Client: My target is the DUF4376 domain-containing protein from Acinetobacter junii: MGYILIYQKDTGKILQCVEIPEEYYKDAAKDHEFIEVGGDTFKDATTYLGCVLKGVWRRLPDRPSIAHEYDYEIHEWVDKQTLDEIKQRVWIEIKQQREAAETGGFLFDGNLYDSDETSQRRILGADKFKVDQIEWTLKNNQVVKLTFDQLTKLQAALVEHISLCHQRARVARQKIDESSTIEELNQVKF

My starting nanobody, numbered sequentially like the target, is: QVQLQESGGGLVQAGGSLRLSCAASGNTDGILATGWYRQAPGKEREFVAGIAFVDYTYYADSVKGRFTISRDNAKNTVYLQMNSLKPEDTAVYYCAVAFLVLSFREDSFDYWGQGTQVTVSS

Structure prediction before any mutation:
């Protein structure tokens, strides 16, 4: 019977702490590194967070706060609560930008049309006008004449505009979720 | 998370046999060990047998040669075959699993079953 600590070679992160007969050490470690330790070190490694560096188990530095998680790639405590708060704030801003873009107008056939909630209802219901032409007020208050065919295409352009706004927000959300630093989060754009 | 369900307990005459089952469900990848413990009325819980994720088994002296622990990985189930049962084997039997530490100490097990009663009569 002996005590081994099985760990990741590149980071020293503990994978398992194992008390087992010596003939099983390599089977238990598989393709990972291990060190044999004494009973006192084994008890410490099962009690405290630690890592193996240069063949020696070491206890991690004290956790600065409950919000910190240890990053074994850089060997530092990282404040995940602050990062999560920034992620939530960036996402709120992205949602506001999506809503502003969605309702802030869209281009169709070289003209800028309103896309506020009232305008969206009017455009989506426009096929109920069974006339050859209808006058339509643009965002700049100019008036154009649209055929029934052009109204159908205007509806499609509005749907595409809304879909693109939501797609941009989904891409930004994924970038937020993938970010691990404040610098990365500062670069996320709608 | 892992849920453990023991089964196979019951009443048996001395000299008889029972087979206990510990079925694991949920996230069962990475189980390092499964252990069986027992607790008789008014006594502390004691280790009975354990099986590691490698083919290493360990038994309490009081059950060596009478009990056999085995594993069916396809069913995520560990069995305890109990032969030549004695009245002293009467207890609630618990299974437990460990994920990070393999030492067959009670405090190294992360999840415990509800227990199954084994009663051995004279």
């Amino acid at each position: 019977m002996g005590y081994i600590l099985i760990y990741q070679k590149d980071t020293g992160k503990i994978l398992q702490c194992v008390e087992i007969p010596e003939e099983y050490y390599k089977d238990a470690a598989k393709d990972h590194e291990f060190i044999e330790v004494g009973g006192d070190t084994f008890k410490d490694a099962t009690t405290y967070l630690g890592c193996v560096l240069k063949g020696v188990w070491r206890r991690l530095p004290d956790r600065p706060s409950i919000a910190h998680e240890y990053d074994y790639e850089i060997h530092e405590w990282v404040d995940k609560q602050t990062l999560d708060e920034i992620k939530q704030r960036v996402w709120i801003e992205i949602k506001q930008q999506r809503e502003a873009a969605e309702t802030g107008g869209f281009l169709f056939d070289g003209n800028l049309y309103d896309s506020d909630e009232t305008s969206q209802r009017r455009i989506l219901g426009a096929d109920k006008f069974k006339v050859d032409q209808i006058e339509w007020t643009l965002k700049n208050n100019q008036v154009v004449k649209l055929t029934f065919d052009q109204l159908t295409k205007l509806q499609a352009a509005l749907v595409e505009h809304i879909s693109l706004c939501h797609q941009r927000a989904r891409v930004a959300r994924q970038k937020i979720d993938e970010s691990s630093t404040i610098e990365e989060l500062n670069q996320v754009k709608f | 998370q892992v849920q453990l369900q023991e089964s196979g307990g019951g009443l048996v005459q001395a000299g008889g046999s029972l087979r206990l089952s510990c079925a694991a469900s949920g996230n069962t990848d990475g189980i390092l060990a499964t252990g069986w413990y027992r607790q008789a009325p008014g006594k502390e819980r004691e280790f009975v047998a354990g099986i590691a994720f490698v083919d290493y088994t360990y038994y309490a002296d009081s059950v060596k040669g009478r009990f056999t622990i085995s594993r069916d990985n396809a069913k995520n189930t560990v069995y305890l075959q109990m032969n030549s049962l004695k009245p002293e084997d009467t207890a609630v039997y618990y299974c437990a699993v460990a994920f990070l530490v393999l030492s067959f100490r009670e405090d190294s097990f992360d999840y415990w079953g509800q227990g199954t009663q084994v009663t051995v009569s004279s």

Consultant: All structures and binding outcomes here are computed predictions, not experimental measurements.

Client: Would L32Y/Y56E likely compromise the binder's hold? Its L32 rests against target Q16, and its Y56 against target I20, P21 and Y24.

Consultant: Yes, the predicted hold is far weaker, so the starting design remains the parent. No reliable pose emerges. Glutamate may suit that largely nonpolar patch poorly, though the bulkier Y32 could also be responsible.

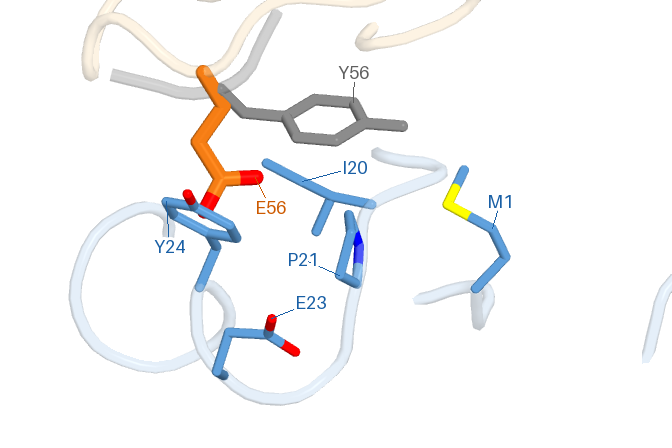
Y56E is overlaid on the parent's pose, old side chain gray and new orange, with target M1, I20, P21, E23 and Y24 in blue. In every panel, a dashed line is a polar contact in that particular model; a bond that most other predictions lack is treated as absent in the text.

Client: Would ordering F53R/S103R give me a better binder? F53 touches target A28, while S103 grazes target E19 and F42.

Consultant: Yes, it is predicted to be better and becomes the parent. R103 lies against target E19 and F42, while binder L32 gains target V18 and binder Y56 gains target M1. The added packing may outweigh placing R53 near the target's similarly charged K30.

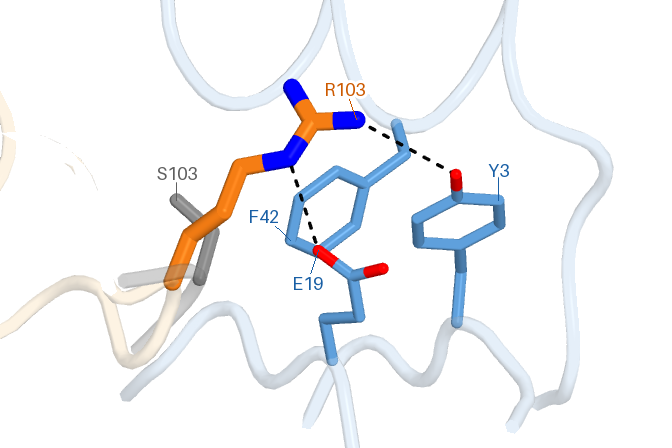
S103R is shown with target Y3, E19 and F42.

Client: Where does R53T/R103S stand relative to this parent? It removes the arginines beside target K30 and against target E19 and F42.

Consultant: About level in predicted binding, so the parent stays. T53 has no lasting contact, and binder L32 loses target V18. However, S103 hydrogen-bonds to target E19, binder R105 reaches target F42 and forms a salt bridge with E19, and binder V101 meets target C17. Gains and losses plausibly cancel.

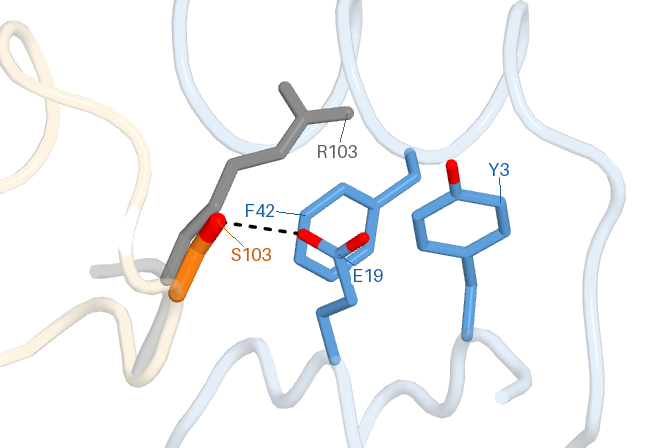
R103S appears beside target Y3, E19 and F42.

Client: Does L32N/R53E/L102P enhance binding? L32 touches target Q16 and V18, and R53 is near target K30. L102 contacts target V18 and forms backbone hydrogen bonds with C17 and E19.

Consultant: No, predicted binding falls sharply, and the mutant is dropped. Its pose is uncertain. Proline lacks a backbone NH and could disrupt pairing with the target strand, but its effect cannot be separated from the other two.

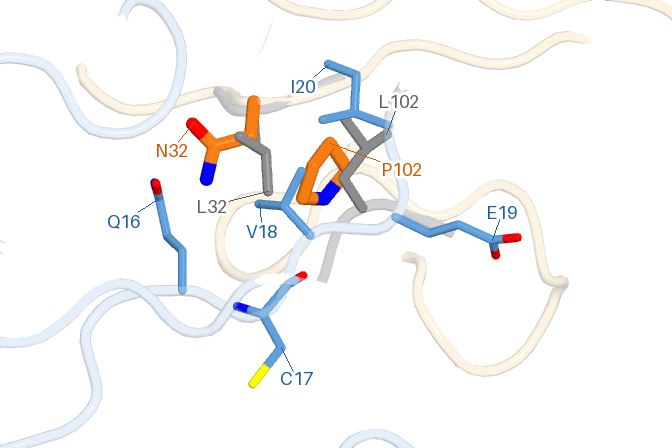
L102P and L32N are overlaid on the parent's pose along target residues Q16 to I20.

Client: Is V54I/D55G/V101A likely to hurt the interaction? V54 sits against the target's helical Y24, D27 and A28, D55 brushes Y24, and V101 touches target T46.

Consultant: Yes, it is expected to hurt badly, so the parent is kept. With no dependable pose, the cause is open: isoleucine might crowd the helix, glycine loosen CDR2, or alanine leave a gap.

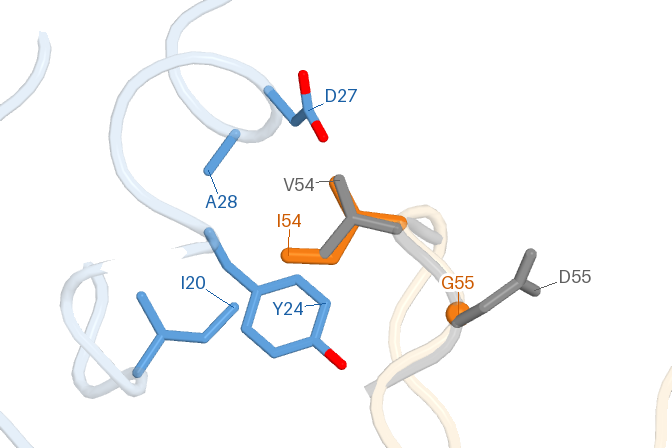
V54I and D55G are overlaid on the parent's pose near target I20, Y24, D27 and A28.

Client: Would R53S/Y56F/R103S compromise the hold? R53 neighbours target K30, Y56 covers target M1, I20, P21 and Y24, and R103 contacts target E19 and F42.

Consultant: Unlikely; the modelled hold tightens, making this the parent. F56 keeps those partners, S103 hydrogen-bonds to target E19, and S53 has no persistent contact. The pose shifts: binder V101 gains target C17 and F42, while binder L32 loses target V18 and binder L100 loses its backbone bond to C17. Phenylalanine may better suit the nonpolar patch, and serine avoids repelling K30, but neither effect is isolated.

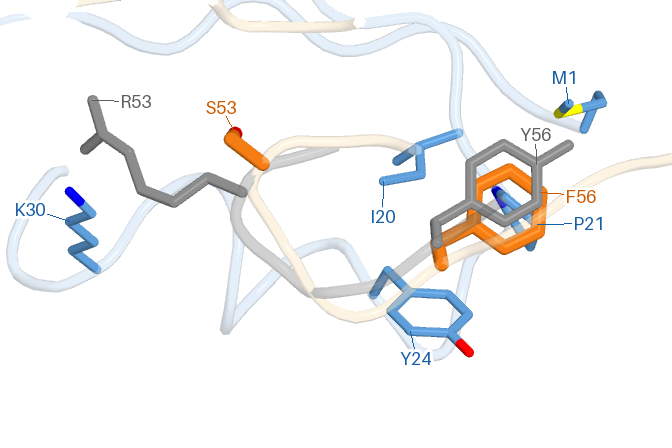
Y56F and R53S are shown with target M1, I20, P21, Y24 and K30.

Client: Would ordering Y58K/L100N get me a better binder than I have now? Y58 leans on target M1, and L100 only skims target C17.

Consultant: Yes, a better one by prediction, and both mutations carry forward. K58 makes no stable contact and N100 still only skims C17, so the contacts do not explain the gain.

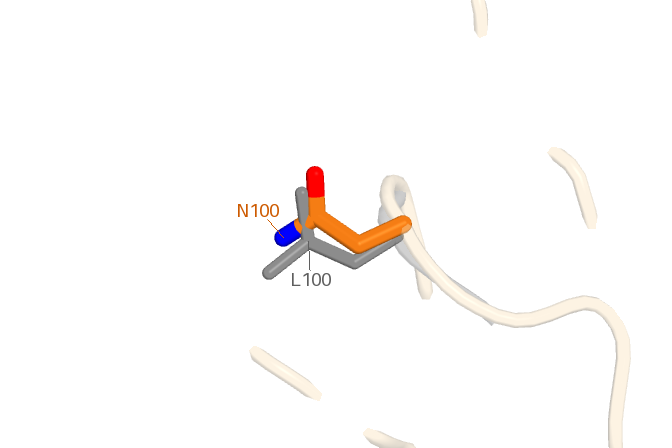
L100N is shown with no target residue close enough to draw.

Client: Where does V101L/R105S/D107E stand against that parent? V101 nestles among target C17, F42 and T46, R105 grazes target E19, and D107 has no regular partner.

Consultant: Far behind in computed binding, so it is set aside. L101 keeps the same partners, while S105 and E107 make no lasting contact. Leucine may fit less well, or losing arginine's charge near E19 may matter; the contacts do not settle it.

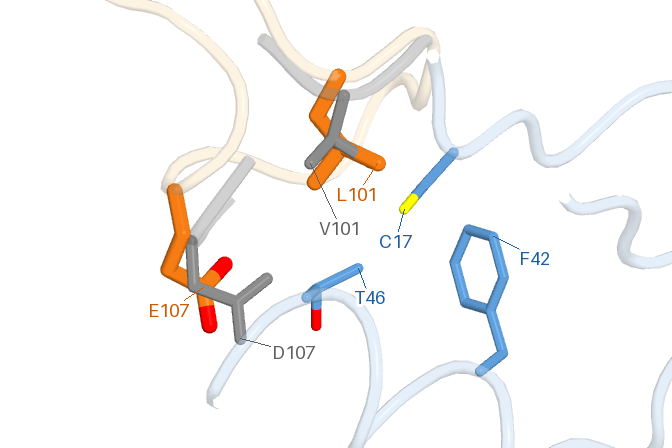
V101L and D107E appear with target C17, F42 and T46.

Client: Does V54I/S103G enhance binding? V54 contacts target Y24, D27 and A28, and S103 hydrogen-bonds to target E19.

Consultant: No, it greatly reduces predicted binding, and the parent stands. I54 trades target D27 for I20, and G103 hardly reaches E19. The lost hydrogen bond, a floppier CDR3 or extra bulk at the helix could each contribute.

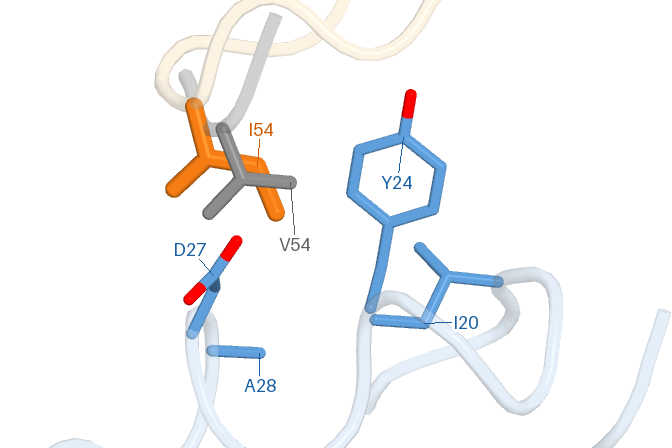
V54I is shown with target I20, Y24, D27 and A28.

Client: Is L32A/S103R likely to hurt the interaction? L32 rests on target Q16, and S103 has that bond to target E19.

Consultant: Yes, it is predicted to hurt, so neither mutation is kept. R103 contacts target F42 and forms a salt bridge with E19, and binder F99 and N100 gain backbone hydrogen bonds to target Q16 and C17, respectively. But A32 scarcely meets Q16, binder V54 loses target A28, and binder V101 loses F42. Lost packing seems to outweigh the new polar bonds.

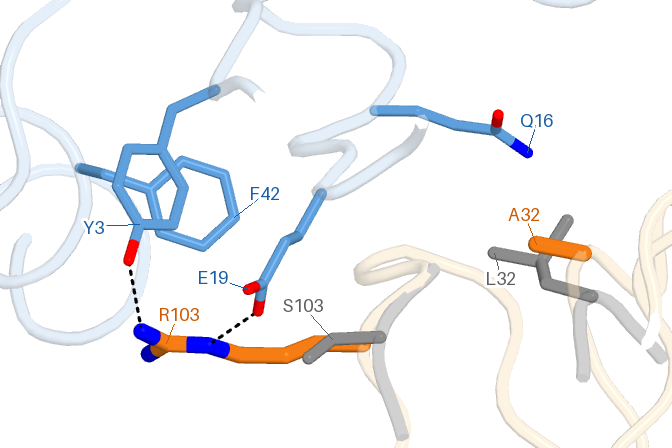
S103R and L32A appear with target Y3, Q16, E19 and F42.

Client: Would F56L/R105V compromise the hold? F56 covers target M1, P21 and Y24, while R105 brushes target E19.

Consultant: Yes, severely in the prediction, leaving the parent unchanged. The mutant cannot be placed reliably. Leucine may be a poor substitute for the flat ring, and valine removes a positive charge near E19.

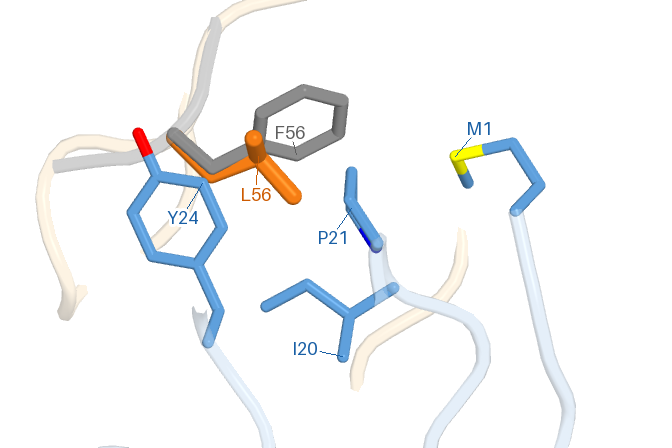
F56L is overlaid on the parent's pose beside target M1, I20, P21 and Y24.

Client: Would ordering L32Y/S103D give me a better binder? At present L32 touches target Q16, and S103 bonds to target E19.

Consultant: No, a far worse one is predicted, so the parent stays. Y32 keeps Q16, adds target V18 and hydrogen-bonds to the backbone of target A28. D103 touches target F42 but loses the E19 bond, and binder V101 loses F42. Repulsion between aspartate and E19 is plausible, although both mutants containing Y32 fare badly.

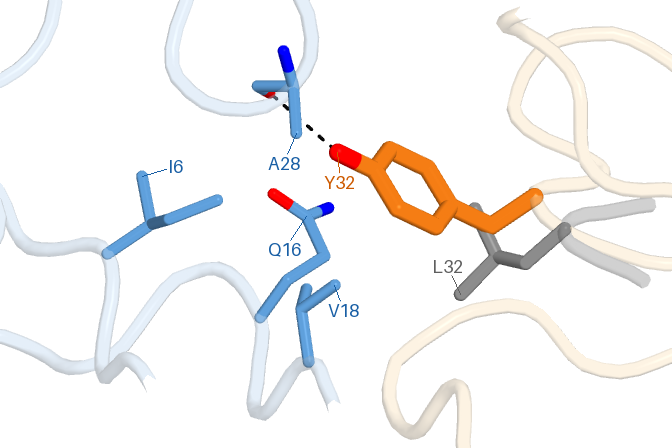
L32Y is shown with target I6, Q16, V18 and A28.

Client: Where does D55S/V101I/R105Y stand relative to the parent? D55 and R105 lightly touch target Y24 and E19, respectively, and V101 sits against target C17, F42 and T46.

Consultant: Far behind in predicted binding, so it is dropped. There is no trustworthy pose. As with V101L/R105S/D107E, position 101 grows while R105 disappears, so either could be the cause, as could D55S.

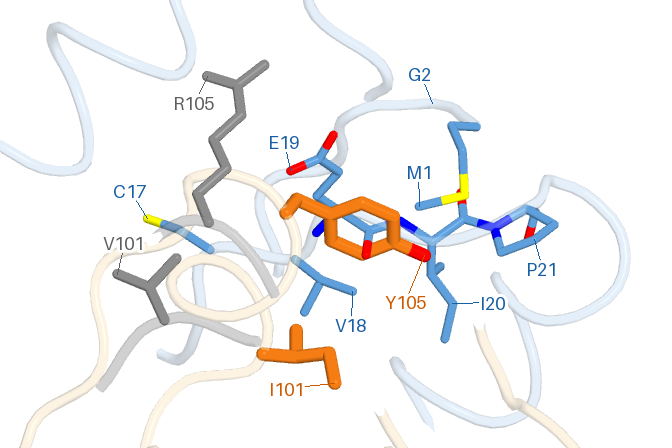
V101I and R105Y are overlaid on the parent's pose near target M1, G2 and C17 to P21.

Client: Does S103K/R105Y enhance binding? S103 hydrogen-bonds to target E19, which R105 just reaches.

Consultant: No, computed binding drops steeply, and the parent is retained. No pose is convincing. Lysine's positive charge apparently cannot make up for replacing both residues near E19.

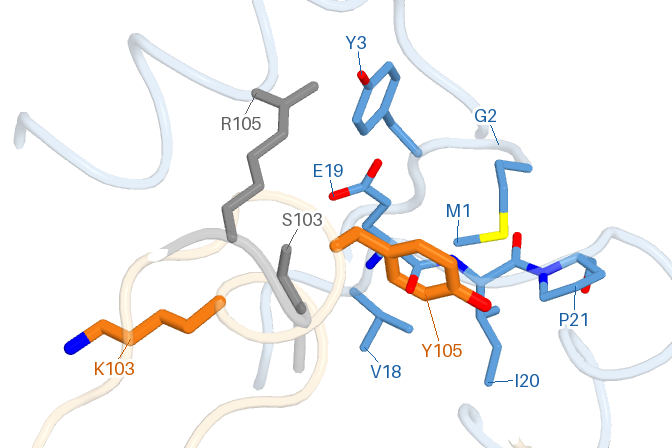
R105Y and S103K are overlaid on the parent's pose near target M1 to Y3 and V18 to P21.

Client: Is F56Y/V101K likely to hurt the interaction? F56 contacts target M1, P21 and Y24, and V101 contacts target C17, F42 and T46.

Consultant: Yes, the expected loss is large, so the parent stays. Y56 exchanges target M1 for I20, and K101 loses F42. A charge probably suits this mostly nonpolar site poorly, and restoring the hydroxyl at 56 may add to the cost.

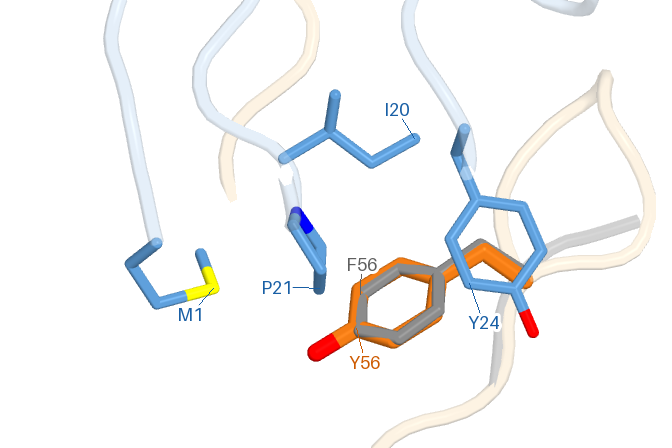
F56Y is shown with the parent overlaid on the mutant's pose, beside target M1, I20, P21 and Y24.

Client: Would L32I/F56Y/L102Y compromise the hold? L32 meets target Q16, and F56 meets target M1, P21 and Y24. L102 touches target V18 and pairs with the backbone of C17 and E19.

Consultant: Yes, the modelled hold is much weaker, and the mutant is not kept. Its placement is unresolved. A bulky Y102 might disturb the strand pairing, though the other mutations may share the blame.

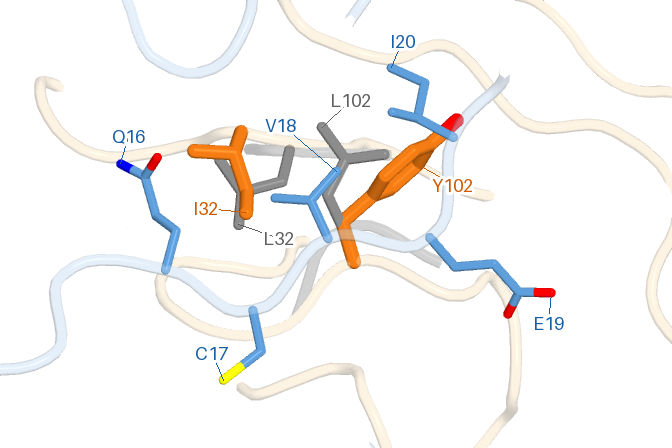
L102Y and L32I appear along target residues Q16 to I20.

Client: Which design is best overall?

Consultant: The one carrying F53S/Y56F/Y58K/L100N. It is predicted to bind far better than the start, with moderate confidence in its interface: QVQLQESGGGLVQAGGSLRLSCAASGNTDGILATGWYRQAPGKEREFVAGIASVDFTKYADSVKGRFTISRDNAKNTVYLQMNSLKPEDTAVYYCAVAFNVLSFREDSFDYWGQGTQVTVSS

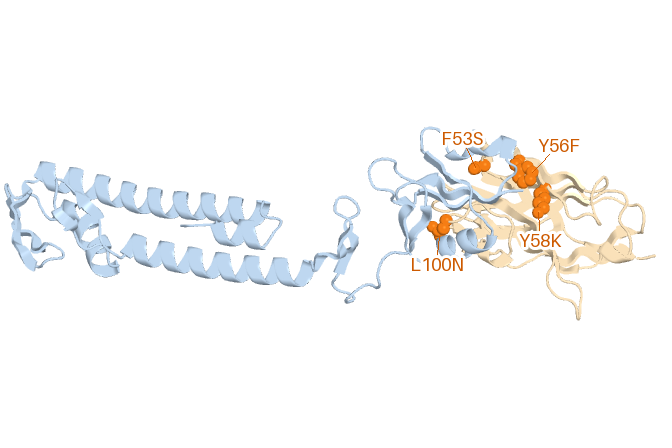
The final complex shows the target in pale blue and the binder in pale orange, with side chains that differ from the start as orange spheres.

Client: What does this target want from a binder?

Consultant: The predictions favor a CDR3 paired with the target strand, with binder L102 bonding to the backbone of target C17 and E19 and resting on V18. Beside it, they favor a compact valine at 101 against target C17, F42 and T46, and a partner for E19 at 103: serine, or arginine in some backgrounds.

Elsewhere they favor nonpolar packing: leucine at 32 on target Q16, valine at 54 against the target helix, and phenylalanine at 56 over target M1, P21 and Y24. Binder S53, K58 and N100 accompany gains without clear contact roles. Binder R105 looks worth keeping, since every mutant replacing it fares far worse.

The predictions discourage acidic residues at 56 or 103, proline or tyrosine at 102, and changes in size or charge at 101. All these mutations come in combinations, so each preference remains an inference, and extra contacts alone do not guarantee better predicted binding.